# Side chains at the interface of a minibinder and a universal stress protein

The target was a putative universal stress family protein from Nitrososphaeraceae.

Target sequence: MVRESSIQKILVGVDGSPSSDKAVEDAINLAKMTSAELVFVHVIEDIKMGGVIGARARYGDVKLVEGYNRARKESALQWMKRYEEQASKANLEARREILYDTGKSVTGMIVEYAEKNAVDLIVVGTRGLSSFKRLLLGSVASGVSNHAPCPVLVAR

Starting minibinder sequence: QRLVLPIEAADGVSMILIESPPRPSGIERLAVALMRLFKRAGDRRAARSLLREVLSNPLSSPSIRRAVARAAQ

Computed backbone of the complex, before any changes:
């Protein structure tokens, strides 16, 4: 007897925000019901997008920029490890993926990953850290919902 | 065209299920899994909200309506 698995791989877009914590909680609960594998995905944005660090990179302050990027990566690894531990406690298969923006938006990186890796469900929070002021639904959640190759669950 | 199913908890919307464009097997499987999750957790409000949204949405296929209703039993 062949049993068709309805959901085998769930991508959770995360950025360490409280909204991402909720998305992880919902994704873990769904994975428990479906025995799906979890992939926690974080996109590190290119510093060329501006700001003080971007300006200093253009003036050749390589050591300052390198220190900033290392701190961002180390911070992401720490809170992503926490999510992996949550999944492990629930006896779920999980891994983390850190993607580096190559000129596509955060949305574009997530959608491309989902296409290439046969993701069955994308879970994201309503907001990310960068969208907290203006929108009920952050730019990543909105963009992924419009472009994803699979269903999207937006966690509150 | 987008299928949007907002699922209501005690104090408002707790999650939103979205598929754009709709795909027969993807959203149906997710909706069934969510119904089973809500029933197992004893979250009757979320379970009823999901069923109501599926049955009232004109973009819901007959297949998803039947599958979610069956899971709600």
């Amino acid at each position: 007897m062949v049993r068709e698995s309805s959901i085998q791989k769930i991508l959770v877009g995360v950025d360490g925000s409280p909204s991402s914590d909720k998305a992880v909680e919902d994704a873990i609960n769904l994975a428990k019901m479906t025995s799906a594998e979890l992939v926690f995905v974080h996109v590190i944005e290119d510093i060329k997008m501006g700001g003080v660090i971007g300006a200093r990179a253009r003036y050749g302050d390589v050591k300052l920029v390198e220190g900033y990027n290392r701190a961002r990566k180390e911070s992401a690894l720490q809170w992503m490890k926490r999510y992996e531990e949550q999944a492990s406690k629930a006896n779920l298969e999980a891994r983390r993926e850190i993607l580096y923006d190559t000129g596509k938006s955060v949305t574009g990186m997530i959608v491309e990953y989902a296409e290439k890796n046969a993701v069955d469900l994308i879970v994201v929070g309503t907001r990310g850290l960068s969208s907290f002021k203006r929108l009920l639904l952050g730019s990543v959640a909105s963009g992924v919902s419009n472009h994803a190759p699979c269903p999207v669950l937006v966690a509150r | 065209q987008r299928l949007v199913l907002p699922i209501e908890a005690a104090d408002g919307v707790s999650m939103i299920l979205i598929e754009s464009p709709p795909r027969p097997s993807g959203i149906e499987r997710l909706a069934v899994a969510l119904m089973r999750l809500f029933k197992r957790a004893g979250d009757r409000r979320a379970a009823r909200s999901l069923l109501r949204e599926v049955l009232s949405n004109p973009l819901s296929s007959p297949s998803i309506r039947r599958a979610v209703a069956r899971a709600a039993q």

Every structure and binding effect described here was predicted by computation rather than measured.

## The binder's strand, loops and first helix

The first mutant combined p.Val13Ser and p.Gly26Gln. Val13, in the binder's second strand, had made a backbone hydrogen bond to target Arg156, while Gly26, in its first helix, had only grazed target Pro151. Predicted binding was greatly enhanced, and this mutant became the current lead.

Ser13 lightly touched target Lys22 and Arg156, whereas Gln26 hydrogen-bonded to target Asp120 and lay against Pro151. Binder Arg2 gained a hydrogen bond to the backbone of target Ser145, and binder Ser20 engaged target Ala148 and Cys150. Glutamine may have filled empty space and steadied the helix better than glycine, but neither replacement was tested alone.

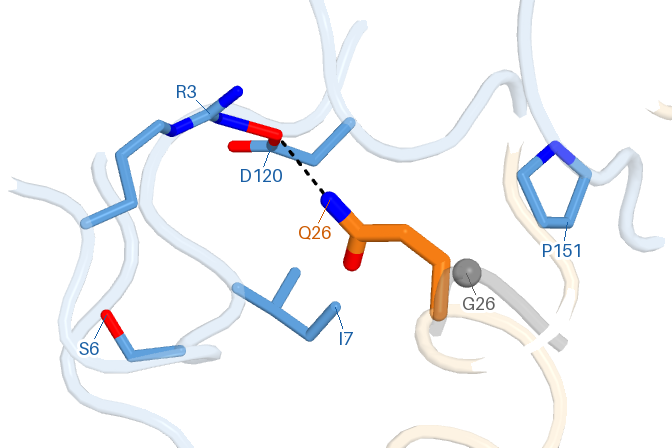
Replacement p.Gly26Gln, with the old residue gray, the new one orange and target residues, including Asp120 and Pro151, blue. Throughout, dashed lines are the polar contacts of just the one model drawn; a bond that most other predictions lack is treated as absent in the text.

The next mutant paired p.Ser20Met with p.Leu30Trp. Loop residue Ser20 had bonded to the backbone of target Ala148 and touched Cys150, and the binder's helical Leu30 had rested on target Ile7, Leu121 and Pro151. Following these replacements, modelled binding was essentially unaltered, and neither was kept.

Met20 lay against target Ser145 and Asn146. Trp30 spread across target Gln8, Ile10, Leu30, Thr34, Leu121 and Pro151 and bonded to the Asp120 backbone, while binder Arg23 and Gln26 lost their polar links to that aspartate. Gains and losses may have cancelled.

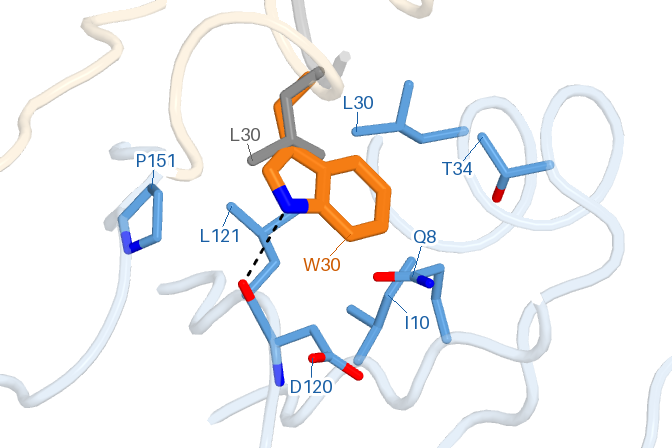
Replacement p.Leu30Trp among target residues including Ile10, Leu30, Leu121 and Pro151.

Replacements p.Arg2Val and p.Arg29Gln removed two arginines. Loop residue Arg2 had hydrogen-bonded to target Asn146 and the Ser145 backbone; helical Arg29 had bonded to the backbone of target Ser5 and touched Ser6. Carrying both, the binder was expected to attach far less firmly, and the pair was dropped. No reliable bound arrangement emerged. Losing polar anchors was a plausible cause, though this mutant could not show which mattered.

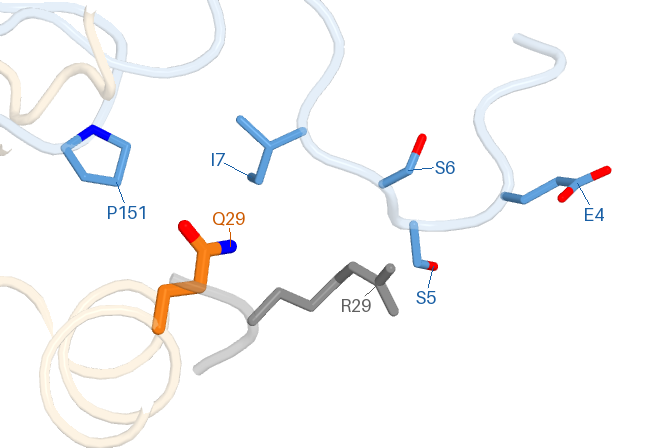
Replacement p.Arg29Gln, laid onto the earlier design's pose near target Ser5 and Ser6.

Replacement p.Ser14Glu altered a strand residue whose backbone had paired with that of target Arg156. The variant was modelled as roughly equivalent to the current lead and was not adopted. Glu14 kept the pairing and added a salt bridge to Arg156, but binder Arg23 lost its bridge to target Asp120, among other shifts. The new ion pair perhaps only repaid the cost of shedding water.

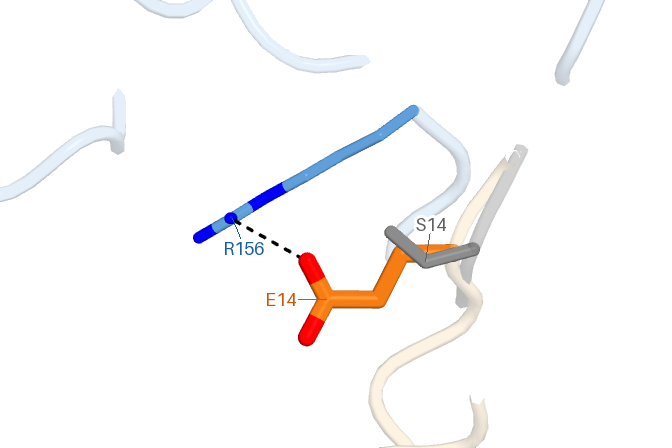
Replacement p.Ser14Glu beside target Arg156.

Further along the strand came p.Ile16Met and p.Ile18Ala. The isoleucines had paired with the backbones of target Val154 and Val152, respectively, and Ile16 had also leaned on target Arg156. Introduced together, the replacements severely compromised predicted affinity and were discarded.

Both backbone bonds survived, and Met16 touched target Val154. Isoleucine branches at its beta carbon, which favors an extended strand, so lost rigidity or nonpolar bulk at either position may have been responsible.

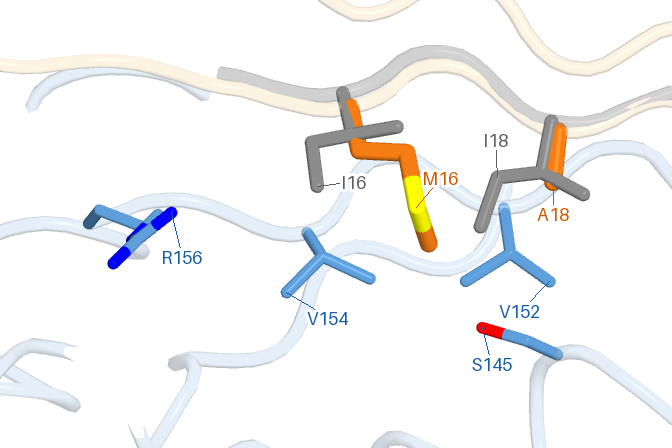
Replacements p.Ile16Met and p.Ile18Ala opposite target Ser145, Val152, Val154 and Arg156.

## The binder's tail and the helix face near target Met33

Replacement p.Gln73Arg changed the binder's C-terminal residue, which had made no lasting contact with the target. There was reason to expect binding neither stronger nor weaker, and the current lead stood. Arg73 also found no steady partner, so its charge was probably too remote to matter.

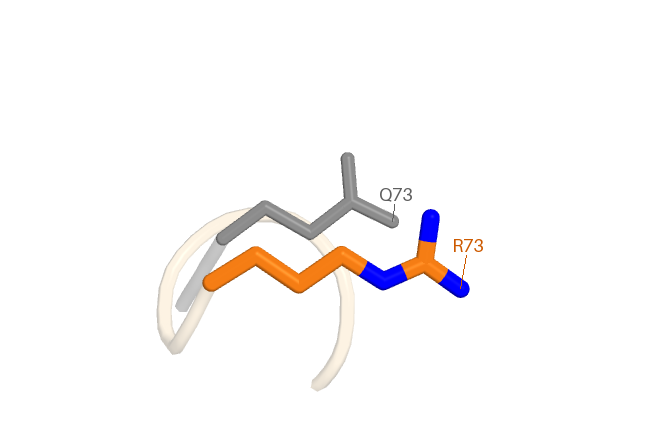
Replacement p.Gln73Arg, with no target residue near enough to draw.

Mutant p.Arg36Glu reversed the charge of a helix residue that had brushed target Met33. Predicted binding was about preserved, and Arg36 was retained. Glu36 made the same glancing contact, suggesting a peripheral position with little preference for charge. The salt bridge from binder Arg23 to target Asp120 again vanished at no evident cost.

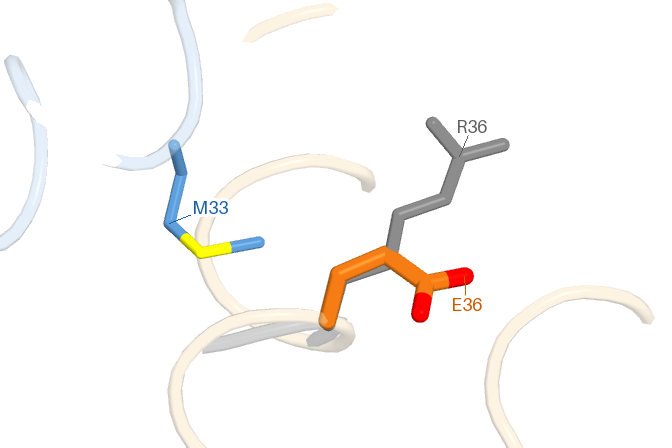
Replacement p.Arg36Glu near target Met33.

Next door, p.Leu37Lys replaced a leucine that had nestled against target Asn29 and Met33. Following this replacement, computed binding was sharply reduced, so leucine stayed. Lys37 still reached Asn29 but lost Met33. A charged amine was probably a poor substitute for a branched hydrocarbon beside the nonpolar methionine.

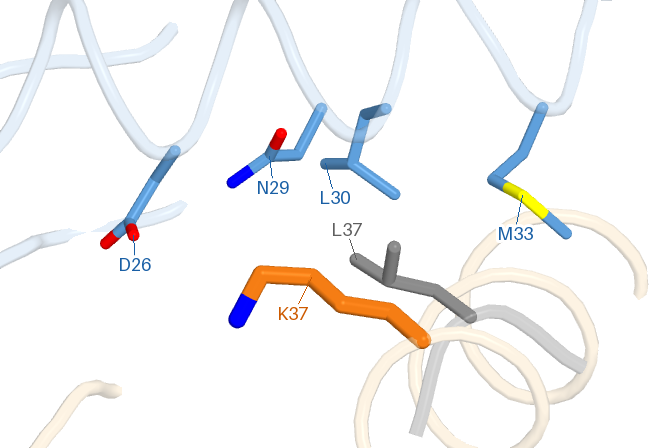
Replacement p.Leu37Lys facing target Asp26, Asn29, Leu30 and Met33.

One helical turn earlier, p.Ala33Arg enlarged a residue that had just reached target Leu30, Met33 and Thr34. Carrying it, the binder was predicted to attach much less firmly, and it was set aside.

Arg33 contacted target Ser5, Ile7 and Thr34, but binder Leu30 lost target Pro151, and binder Arg23 and Gln26 lost their bonds to target Asp120. The long, charged side chain may have wedged the helix out of place where alanine had allowed a close approach.

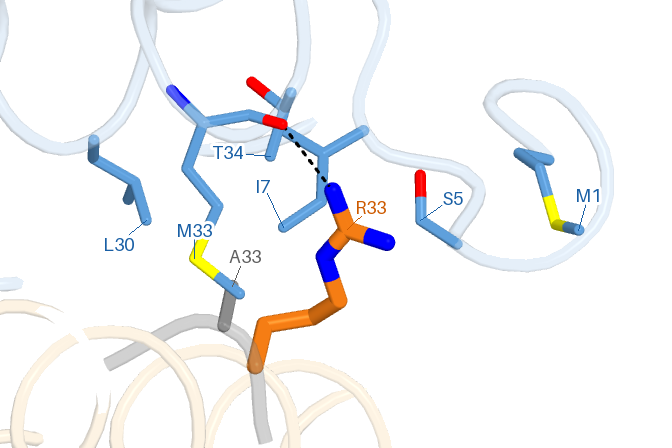
Replacement p.Ala33Arg among target residues including Ser5, Ile7 and Thr34.

## Target Pro151 and the adjoining strand

Replacement p.Ile27Val shortened a helix residue that had skimmed target Pro151. In the predictions this variant behaved much like the current lead, which stayed. Val27 skimmed the same proline, so the missing carbon had apparently contributed little.

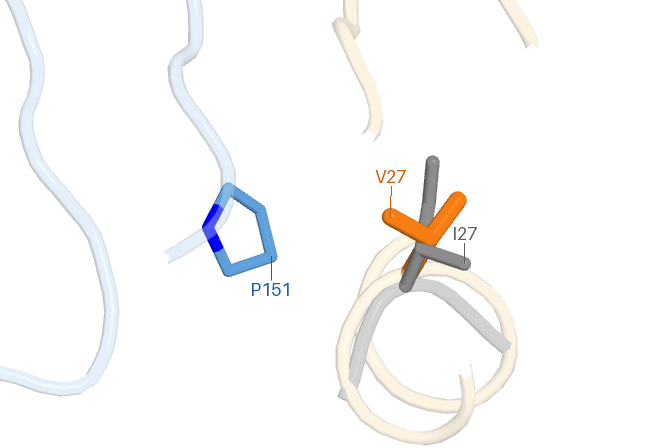
Replacement p.Ile27Val near target Pro151.

Replacement p.Leu17Phe put an aromatic ring at a strand position that had rested on target Leu153. Introduced into the binder, it gave a much lower computed affinity and was rejected. Phe17 kept Leu153 and added target Pro151, so the contacts alone did not explain the loss. Possibly the rigid ring fitted poorly in a space suited to leucine.

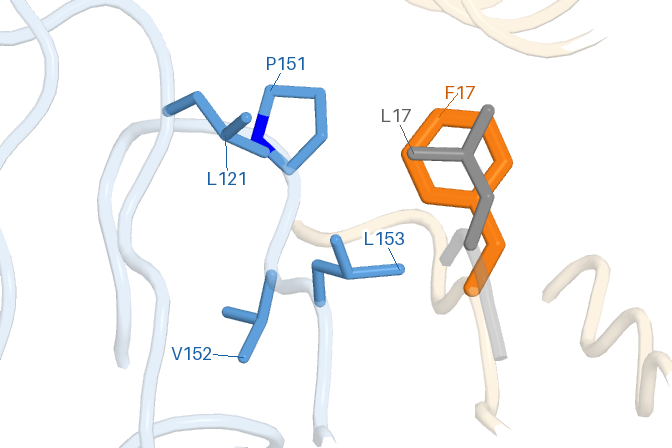
Replacement p.Leu17Phe beside target Leu121, Pro151, Val152 and Leu153.

Replacement p.Ile18Val trimmed the residue paired with the backbone of target Val152. Binding was expected to be neither appreciably stronger nor weaker, and Ile18 remained. Val18 kept the pairing and touched target Ser145. Being nonpolar and beta-branched too, valine probably supported the strand much as isoleucine had.

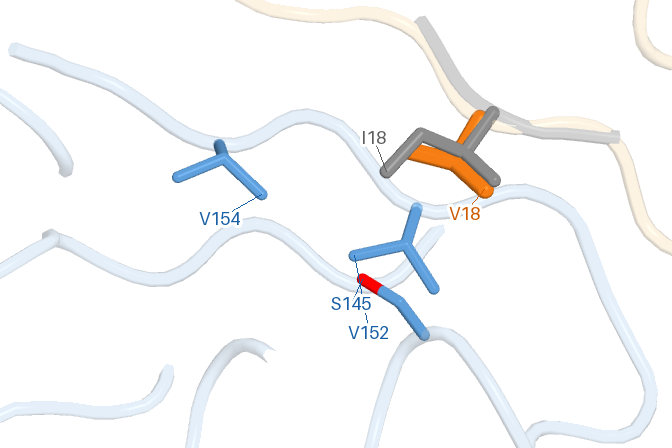
Replacement p.Ile18Val beside target Ser145, Val152 and Val154.

Mutant p.Ser13Glu placed an acid where serine had lightly touched target Lys22 and Arg156. Predicted binding was diminished, and serine was kept. Glu13 lay against Lys22 without forming a salt bridge, and binder Ile16 lost its contact with target Arg156. The nearby positive charges apparently did not compensate for the disturbed packing.

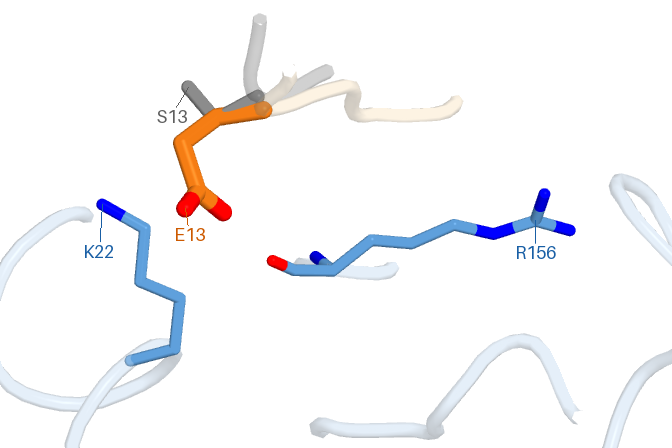
Replacement p.Ser13Glu near target Lys22 and Arg156.

## Along the first helix and back to the strand

Replacements p.Arg29Ser and p.Arg36Phe were made together. Arg29 had contacted target Ser5 and Ser6, bonding to the backbone of the former, and Arg36 had brushed target Met33. Following the pair, modelled binding was practically unaltered, and neither was carried forward.

Ser29 only grazed the two serines, and Phe36 gained no real purchase on Met33. Arg29 therefore seemed dispensable, which pointed indirectly to binder Arg2 as the costlier loss in the earlier mutant lacking both.

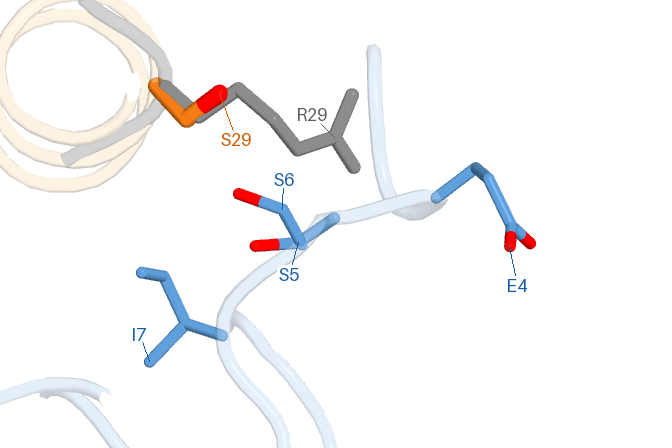
Replacement p.Arg29Ser near target Glu4, Ser5, Ser6 and Ile7.

Another helix mutant joined p.Leu34Gly with p.Arg40Glu. Leu34 had pressed against target Leu30, and Arg40 against target Met33. Carrying both, the binder was expected to attach far less firmly, and they were abandoned. It could not be placed on the target with confidence. Glycine may have left a cavity and loosened the helix, and glutamate may have covered the methionine poorly, but their effects could not be separated.

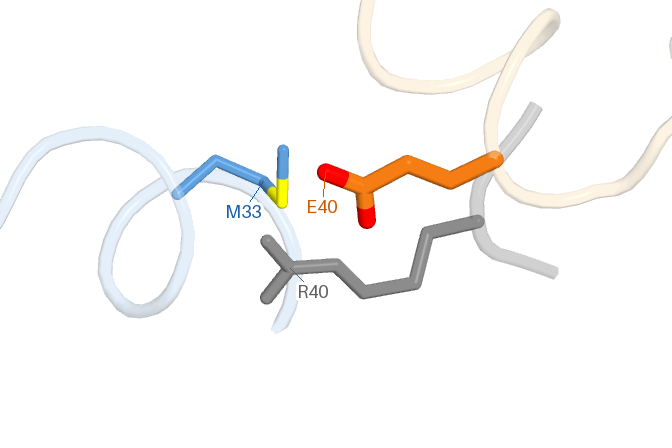
Replacement p.Arg40Glu with target Met33.

In the loop between strand and helix, p.Pro22Arg replaced a proline that had lacked any steady target partner. The variant behaved as an improved binder in the predictions and became the current lead.

Arg22 formed a salt bridge with target Glu115, hydrogen-bonded to the His147 backbone and lay along Pro149. Binder Arg23 gained a bond to the backbone of target Pro149, and binder Leu37 reached target Leu30, although the links to target Asp120 were lost. Arginine's length and positive charge probably recruited a patch that proline could not reach.

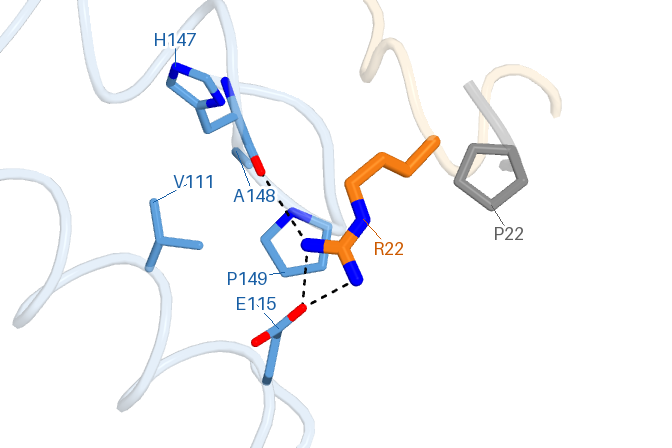
Replacement p.Pro22Arg near target Glu115, His147 and Pro149, with the old binder laid onto the new pose.

On this background came p.Gln26Tyr and p.Arg29Gln, at helix positions that had touched target Pro151 and Ser6, respectively. Introduced together, they roughly conserved predicted affinity and were not retained. Tyr26 covered target Ser6, Ile7, Asp120 and Pro151, and Gln29 hydrogen-bonded to Ser6. These gains may have been offset because binder Arg22 no longer packed against target Glu115, nor binder Leu37 against target Leu30.

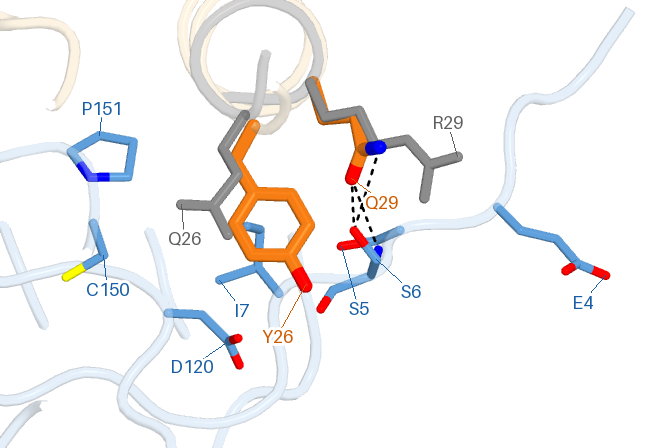
Replacements p.Gln26Tyr and p.Arg29Gln near target Ser6, Ile7, Asp120 and Pro151.

Replacement p.Ile18Lys put a charge where isoleucine had touched target Ser145 and paired with the Val152 backbone. There was reason to expect much weaker binding, and the current lead stood. Lys18 kept both interactions, and only the contact of binder Arg29 with target Ser6 disappeared, so the contacts explained little. Since valine had been tolerated, partial burial of a charge or loss of beta-branching was a plausible cause.

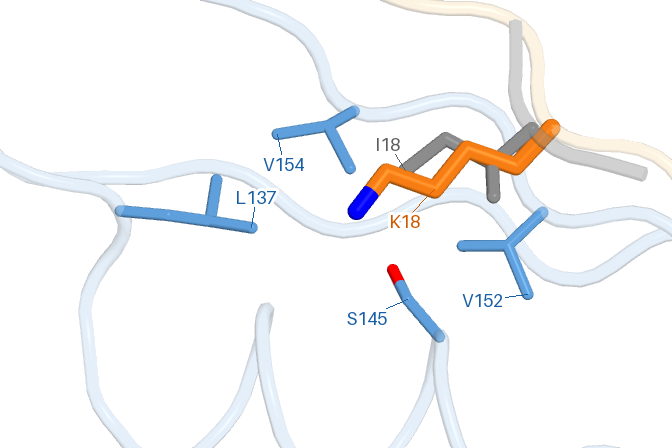
Replacement p.Ile18Lys among target Leu137, Ser145, Val152 and Val154.

## The interface as a whole

The best design carried p.Val13Ser, p.Pro22Arg and p.Gly26Gln. It was predicted to bind far better than the start, with a confidently modelled interface.

Best design sequence: QRLVLPIEAADGSSMILIESPRRPSQIERLAVALMRLFKRAGDRRAARSLLREVLSNPLSSPSIRRAVARAAQ

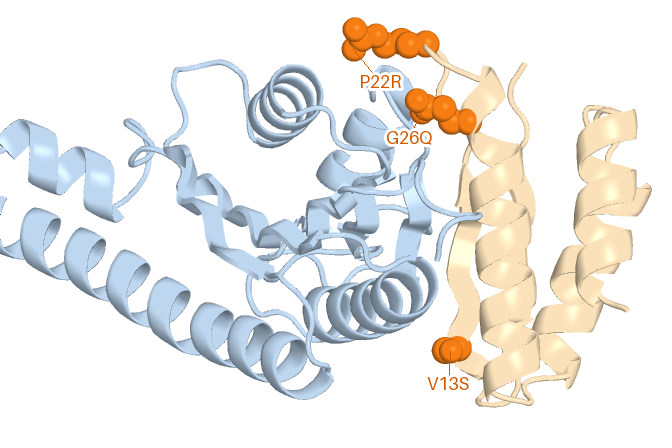
The whole final complex, with the target pale blue, the binder pale orange and the side chains that differ from the start as orange spheres.

The predictions favored a binder strand whose positions 14, 16 and 18 paired with the backbones of target Arg156, Val154 and Val152, with leucine at 17 and isoleucine or valine at 18. Beside it, they favored a nonpolar helix face: binder Leu30 on target Ile7, Leu121 and Pro151, a small residue at 33, and binder Leu34 and Leu37 over target Leu30 and Met33. Arginine at 22, reaching target Glu115, improved predicted binding, and binder Arg2 near target Asn146 seemed worth keeping. Glutamine or tyrosine at 26 covered target Pro151, though neither was tested alone.

Binder positions 14, 27, 29, 36 and 73 tolerated other side chains. The predictions disfavored lysine at 18 or 37, arginine at 33, phenylalanine at 17 and glutamate at 13, as well as the paired replacements at 2 and 29, 16 and 18, and 34 and 40. Overall, they favored side chains matched in size and polarity to the local surface over those that merely touched more of it.